The binder covers a mixed surface on copper resistance protein B from Pseudomonadaceae: strands and loops where acidic side chains surround a hydrophobic patch, together with a helical stretch near the N-terminus.

The target sequence is: MKRLMIPLLLMASASAAAEQMRHSMHHGYFYGLEADALEYRFGDSGEELGYWSTEAWWGTDELKALWLSEAEYSFDHDSWETLDNRLALQTPVSDFIDLRGGLRFDTPDGENRQYAFVGLNGLLPYWLEMDSNLYVNEYGDVSLDLALEYELLLTNRLHLTPELELDAALSDDEAVGVGRGLSGMEAGLRLSYDLVDRSIVPYVGVHYERAFGRTADFAADEGEDRDGWFAVTGVRLMF

The starting design, a 71-residue minibinder with three helices, is: MSDDSKENRMFFKMEEYFRRIARKLIKYLENNGNGDEKELEELLKKLKAIEEYFKKYGYDDEFIEYFLGKQ

Structure prediction before any mutation:
Amino acid sequence: MKRLMIPLLLMASASAAAEQMRHSMHHGYFYGLEADALEYRFGDSGEELGYWSTEAWWGTDELKALWLSEAEYSFDHDSWETLDNRLALQTPVSDFIDLRGGLRFDTPDGENRQYAFVGLNGLLPYWLEMDSNLYVNEYGDVSLDLALEYELLLTNRLHLTPELELDAALSDDEAVGVGRGLSGMEAGLRLSYDLVDRSIVPYVGVHYERAFGRTADFAADEGEDRDGWFAVTGVRLMF
Amino acid sequence: MSDDSKENRMFFKMEEYFRRIARKLIKYLENNGNGDEKELEELLKKLKAIEEYFKKYGYDDEFIEYFLGKQ
Repeated sequence: MKRLMIPLLLMASASAAAEQMRHSMHHGYFYGLEADALEYRFGDSGEELGYWSTEAWWGTDELKALWLSEAEYSFDHDSWETLDNRLALQTPVSDFIDLRGGLRFDTPDGENRQYAFVGLNGLLPYWLEMDSNLYVNEYGDVSLDLALEYELLLTNRLHLTPELELDAALSDDEAVGVGRGLSGMEAGLRLSYDLVDRSIVPYVGVHYERAFGRTADFAADEGEDRDGWFAVTGVRLMF
Repeated sequence: MSDDSKENRMFFKMEEYFRRIARKLIKYLENNGNGDEKELEELLKKLKAIEEYFKKYGYDDEFIEYFLGKQ
């Protein structure tokens, strides 16, 4: 079925087709607030963690301002294991890819860090979601990450979402527990149910995380596990 | 046949990509089709791919036209 394309292809002149499409186009400013995850994690070693990932944006299709926040809270230690906030500008660089640039501020319980970053966000072939960033902290340490996500719509309401994250650093930052090389990976599989359109989406799932190399050595020196499996439950919200 | 959900996260995300591609197509058509014919073919393929994605997951023609009417 080619319903989207038929009206465009039946028009007699390019000028008439362009005018019809322009009349249909929405123009203006867009904004939103999304909690990609408000999540509780139950670890195989008995850990209990809270996790969030949220974002807010405002702007036009050509330029947006973004605030992204991500955190992990340990209920066992009553501490923020991670807490970062990013302020960025975003602009398209292809039909399905955006470029981001901005600042990241890490303020967990422990050492703070500040980064400048650039990143790419968007869709790869087969509708694979991709987010990738390159960071430089105030000491010149370079790190990068890659997140891949695919949303399987089992039905219009029931979705299954595999995810993979990889982190790497070009130098050690022992004060924050980061080692040179491949630092870590996270993988997840979440089954979600769309209760109220995109606005409220509860889910359950499994999540795996693993540290590598010197990053894992730093974790072990602090008495932490090098890897962990978690049962997770949470909600996605979008406004 | 209408489903219980009218917009999911991926559908919302696709709106912006659709507008981006459509604006390029409009510019091509404003040149009375005198641009690169390969570019036109690529733009049409991408619009078709978005349509096929929605149809693959059970969105019908009426829902797709509603989506396009919002653009």

All structures and effects on binding described here are computed rather than measured, and may be mistaken. Each step alters the reference, meaning the best design so far, and its changes carry forward only if the variant becomes the new reference.

Step 1 makes Asp3His in the binder's opening loop and Glu16Ala in helix 1. Asp3 grazes target Asn156, while Glu16 forms a salt bridge with target Lys64 but sits near the target's acidic Asp61 and Asp98. Predicted binding is about the same, so the starting design remains the reference. Neither new residue holds a steady contact. At position 16, losing an attraction may be offset by relieving repulsion.

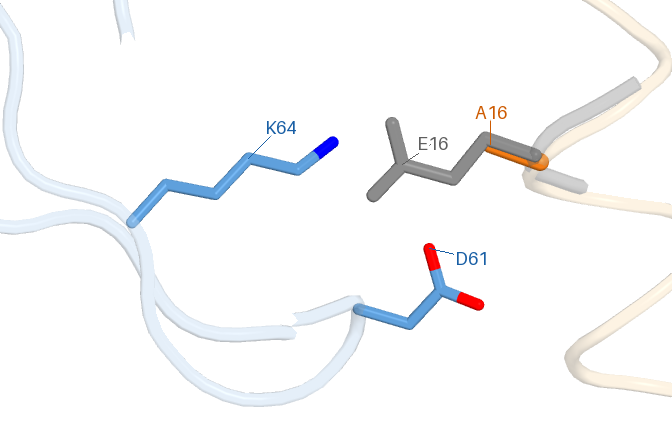
Glu16Ala beside target Asp61 and Lys64, with the old side chain gray, the new one orange and target residues blue. The close-ups each come from a single predicted structure, whose polar contacts are dashed; the text counts only contacts that most of the models share.

Step 2 changes one residue per helix: Leu25Lys, Lys46Ile and Glu65Met. Leu25 rests on target Met21, Lys46 pairs with target Asp95 and lies against Phe96, and Glu65 pairs with target Arg3. The variant is predicted to bind far more weakly, and it cannot be placed reliably on the target. Removing two salt bridges while putting charge into a hydrophobic contact could explain this.

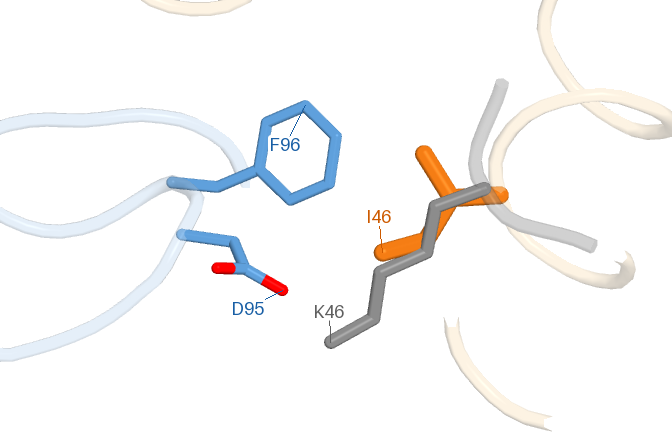
Lys46Ile with target Asp95 and Phe96.

Step 3 combines Arg19Ser, Arg23Asn and Tyr57Met. Both arginines reach from helix 1 to target Met25 and Asp61, and Tyr57 in helix 2 leans on target Leu153. Much weaker binding is predicted, with no dependable model of the complex. The short replacements probably cannot maintain the arginines' salt bridges to target Asp61, though the tyrosine change may also contribute.

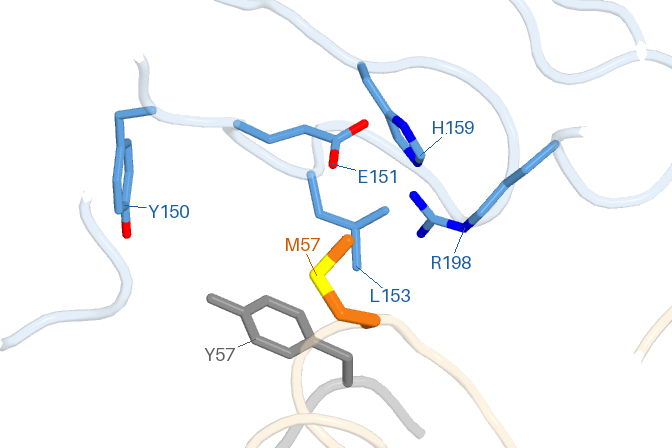
Tyr57Met among target Tyr150, Glu151 and Leu153.

Step 4 tries Glu7Ser, Lys46Leu and Lys70Glu. Loop residue Glu7 holds target Arg198 through a backbone hydrogen bond and a salt bridge, Lys46 pairs with target Asp95, and Lys70 in the tail has no regular partner. This design is predicted to bind more weakly. Ser7 lets go of the target, Leu46 still meets target Asp95 and Phe96 but offers no charge, and Glu70 brushes target Ser24. Binder Arg9 and Met14 also lose contacts. The missing charge pairs are a likely cost.

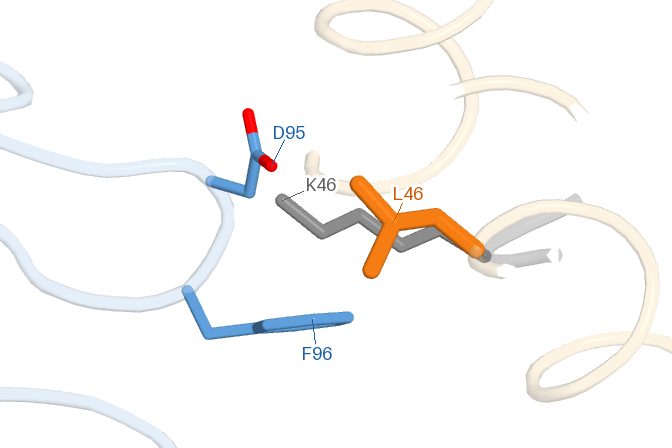
Lys46Leu next to target Asp95 and Phe96.

Step 5 introduces Tyr17Asp and Leu25Arg in helix 1, with Asp61Gly in helix 3. Tyr17 sits on target Phe96 and Leu123, Leu25 touches target Met21, and the binder's own Asp61 skims target Met1. The variant is predicted to bind far more weakly, and its placement is uncertain. Charged groups are presumably poor substitutes at two hydrophobic contacts, since burying a charge strips away its water.

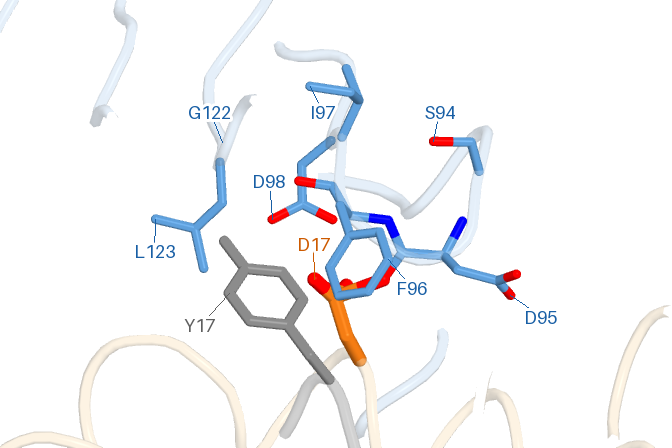
Tyr17Asp with target Asp95, Phe96, Asp98 and Leu123.

Step 6 pairs Gly33Ala, in a loop with no steady target contact, with Lys46Arg, where the lysine meets target Asp95 and Phe96. The prediction is weaker binding. Ala33 stays clear of the target. Arg46 keeps the salt bridge but leaves target Phe96, and binder Phe12 comes off target Arg198. Lysine's shape may matter as well as its charge, although the loop could also need its flexible glycine.

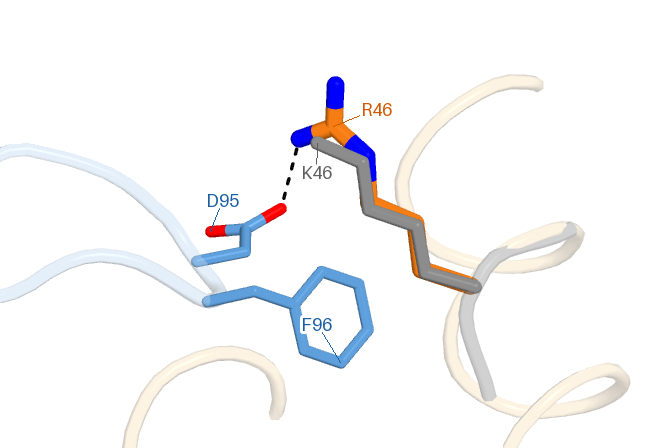
Lys46Arg alongside target Asp95 and Phe96.

Step 7 makes Glu16Tyr, Ala22Leu and Tyr57Arg. Glu16 pairs with target Lys64 near two target aspartates, Ala22 in helix 1 touches target Met25, and Tyr57 touches target Leu153. The variant is predicted to bind more tightly and becomes the reference, carrying all three changes forward. Tyr16 lies against target Asp61 and Asp98, hydrogen-bonding to the latter. Leu22 and Arg57 keep the old partners, Arg57 adds a hydrogen bond to target Tyr150, and binder Met10 reaches target Glu151. A neutral hydrogen-bond donor plausibly suits the acidic site better than glutamate, but no single change can be credited.

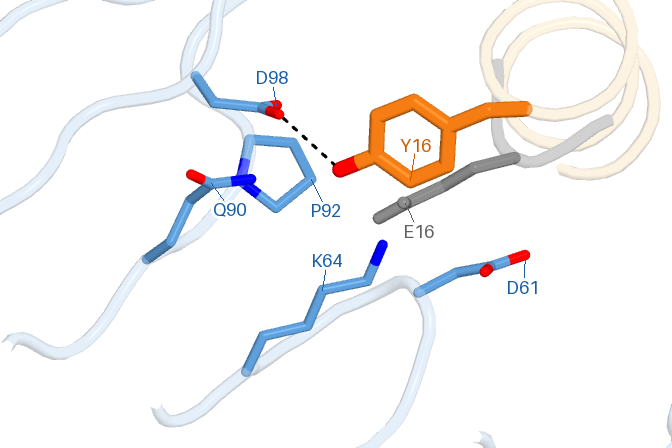
Glu16Tyr among target Asp61, Lys64 and Asp98.

Step 8 applies Glu7Val, Tyr16Asp and Glu30Leu. Glu7 pairs with target Arg198, Tyr16 bonds to target Asp98, and Glu30, late in helix 1, pairs with target Arg22. The design is predicted to bind more weakly. The binder shifts, Val7 only grazes target His159, and Leu30 finds no partner. Asp16 pairs with target Lys64 but crowds the like-charged target Asp61, while binder Arg9 loses its bridges to target Glu129 and Glu151. Poorer charge matching is a reasonable explanation.

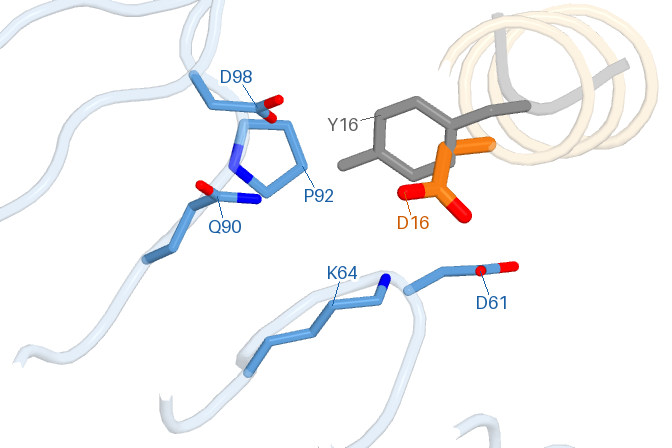
Tyr16Asp near target Asp61, Lys64 and Asp98.

Step 9 changes helix 1 with Arg20His and Lys24Ile. Arg20 pairs with target Asp98 and hydrogen-bonds to the target backbone at Ser94, Asp95 and Ile97, while Lys24 pairs with target Asp95. Predicted binding is far weaker, and no trustworthy arrangement emerges. This acidic stretch probably needs long, positive side chains, and neither isoleucine nor a mostly neutral histidine supplies one.

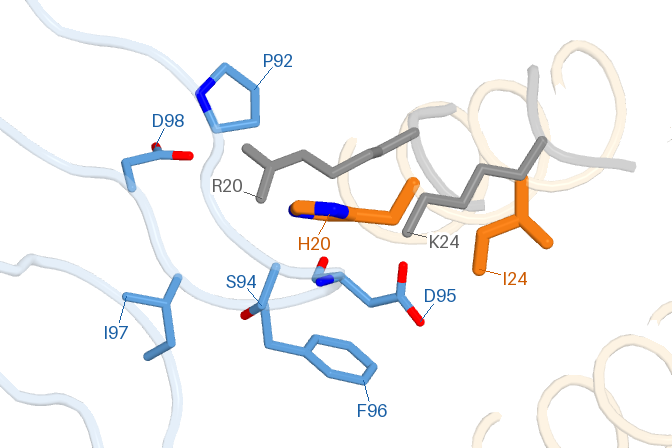
Arg20His and Lys24Ile, laid onto the reference pose, with target Ser94, Asp95, Ile97 and Asp98.

Step 10 tests Lys24Pro and Lys46Ile. These lysines converge on target Asp95 from helices 1 and 2, each forming a salt bridge. The variant is predicted to bind much more weakly, and its contacts cannot be read reliably. Target Asp95 would lose both charge partners, and proline may also disrupt helix 1.

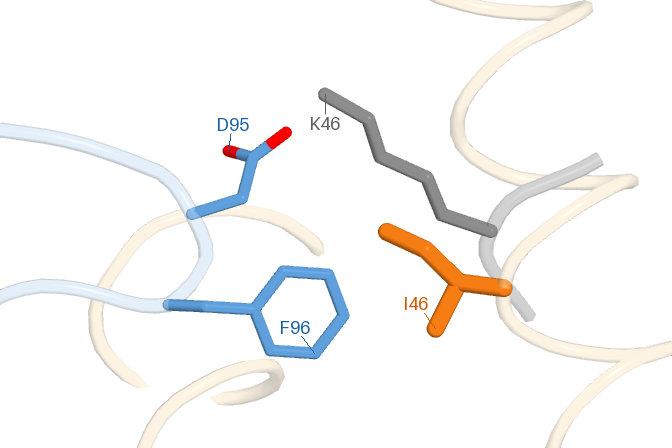
Lys46Ile, laid onto the reference pose, with target Asp95 and Phe96.

Step 11 makes Arg9Met and Tyr53Phe. Arg9, at the start of helix 1, bridges target Glu129, Glu149 and Glu151, and Tyr53 in helix 2 rests on target Trp127. Weaker binding is predicted. The binder moves, Met9 retains only target Met238, and Phe53 stays on the tryptophan. Binder Arg57 trades its bond to target Tyr150 for a salt bridge with Glu151. Because the aromatic contact survives, losing Arg9's charge seems the likelier cause.

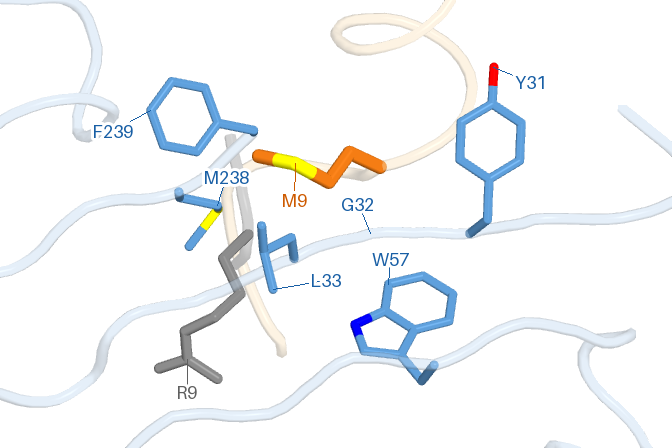
Arg9Met, with the old binder laid onto the new pose, near target Tyr31, Trp57 and Met238.

Step 12 combines Lys13Thr and Tyr53Lys. Lys13 in helix 1 lies across target Leu123 and pairs with Glu129, while Tyr53 contacts target Trp127. This variant is predicted to bind more weakly. Thr13 hardly reaches target Leu123, Lys53 still lies on the tryptophan, and binder Arg57 loses its bond to target Tyr150. New contacts elsewhere apparently fail to make up for the salt bridge and the aromatic ring.

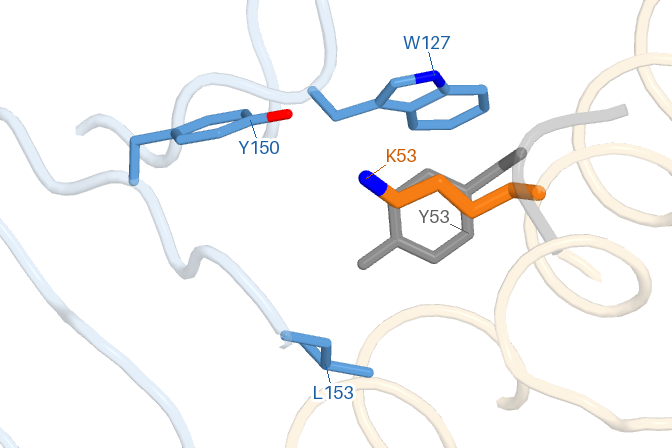
Tyr53Lys with target Trp127, Tyr150 and Leu153.

Step 13 introduces Lys45Glu in helix 2 and Gly69Leu in helix 3, where neither original residue steadily touches the target. The design is predicted to bind more tightly, so both changes enter the reference. Glu45 has no steady contact, and Leu69 only brushes target Gln20 and Ser24. Elsewhere, binder Met10 gains target Glu129 and binder Tyr59 hydrogen-bonds to target Asn156. The changed residues' own contacts do not explain the gain, which may be indirect.

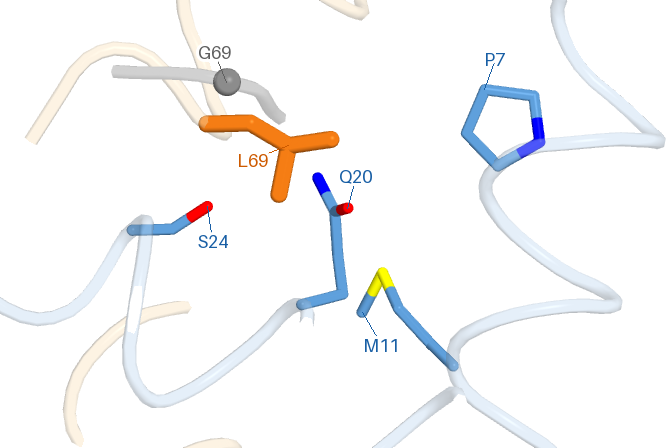
Gly69Leu, with the old binder laid onto the new pose, near target Gln20 and Ser24.

Step 14 tries Ser5Tyr, Met10Arg and Tyr16Lys. Loop residue Ser5 skims target Arg157 and Asp197, Met10 in helix 1 sits on target Leu123 and Glu129, and Tyr16 hydrogen-bonds to target Lys64 and Asp98. Binding is predicted to weaken. In the shifted complex, Tyr5 and Arg10 lack steady partners, Lys16 pairs with target Asp98, and binder Glu7, Asn8 and Arg9 each lose a contact. Removing the methionine may unseat this end of the helix, and the new salt bridge does not appear to compensate.

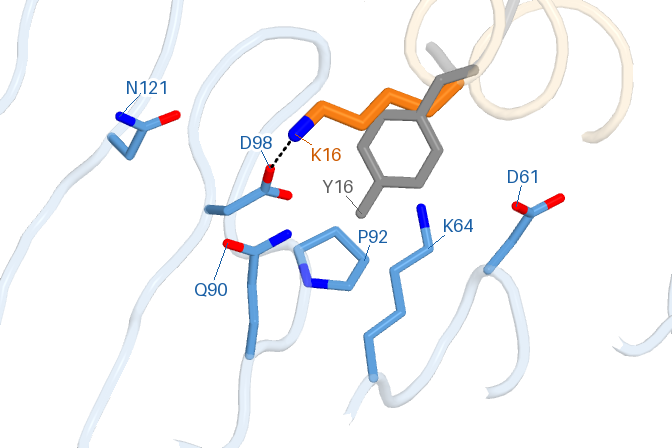
Tyr16Lys among target Asp61, Lys64 and Asp98.

Step 15 makes Ser5Ile, Phe11Leu and Leu22Ile. Ser5 has only glancing contacts, while in helix 1 Phe11 meets target Leu153 and Leu22 now meets target Met21. The variant is predicted to bind more weakly. Ile22 touches both target Met21 and Met25, but Ile5 and Leu11 hold no contact, and binder Tyr59 no longer rests against target Asn156. Leucine may be too short to replace the phenyl ring.

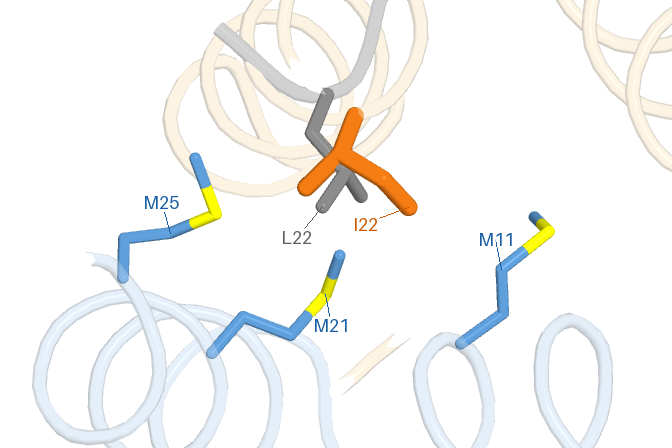
Leu22Ile with target Met11, Met21 and Met25.

Step 16 applies Phe12Tyr, Lys38Glu and Lys56Glu. Phe12 in helix 1 lies against target Arg198, and the two helix 2 lysines have no steady target partners. Predicted binding is essentially unchanged, and the reference stays. Tyr12 keeps the arginine contact and neither glutamate engages the target, though binder Tyr59 again loses its packing against target Asn156. Either ring appears acceptable at position 12.

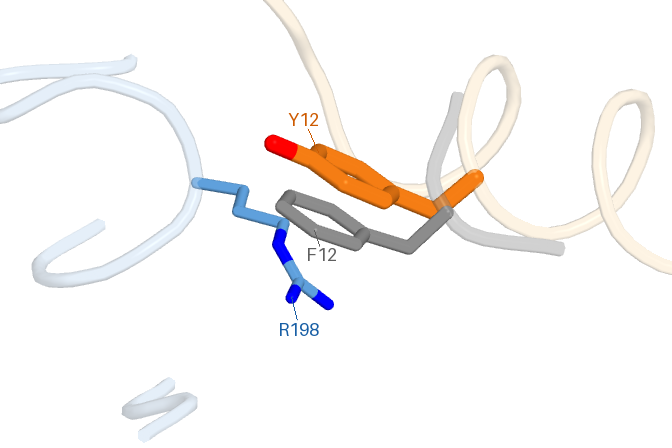
Phe12Tyr beside target Arg198.

The best design overall comes from step 13. It carries Glu16Tyr, Ala22Leu, Lys45Glu, Tyr57Arg and Gly69Leu, and is predicted to bind far more tightly than the start, with a confidently modelled interface.

Its sequence is: MSDDSKENRMFFKMEYYFRRILRKLIKYLENNGNGDEKELEELLEKLKAIEEYFKKRGYDDEFIEYFLLKQ

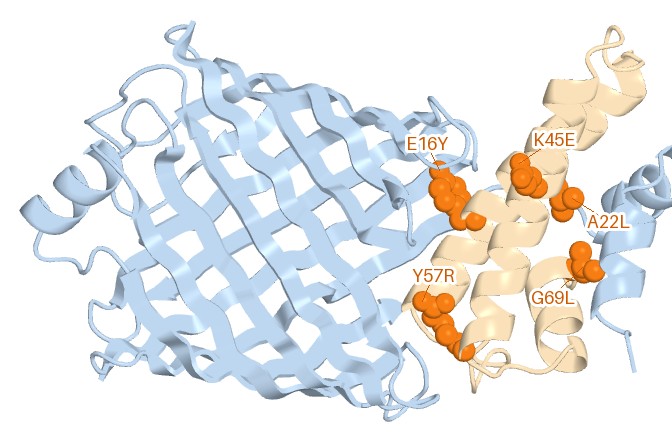
The whole final complex, with the target pale blue, the binder pale orange and side chains that differ from the start as orange spheres.

The predictions favor a binder whose first helix carries most of the interface, with long, positive side chains facing the target's acids. Binder Arg9 and Lys13 serve the glutamates around target Glu129, Arg19 and Arg23 serve target Asp61, and Arg20 serves target Asp98. Lys24, joined by Lys46 from helix 2, serves target Asp95. At binder position 16, between target charges of both signs, neutral tyrosine is the favored choice among those tried.

They also favor keeping hydrophobic cover: binder Met10, Met14 and Tyr17 around target Leu123, Phe11 on target Leu153, Leu22 and Leu25 on target Met21, and an aromatic ring at position 53 on target Trp127. Since every step combines changes, these individual preferences remain inferences. On that basis, avoid shortening or neutralizing the positive anchors, placing charges on the hydrophobic contacts, and putting proline in helix 1.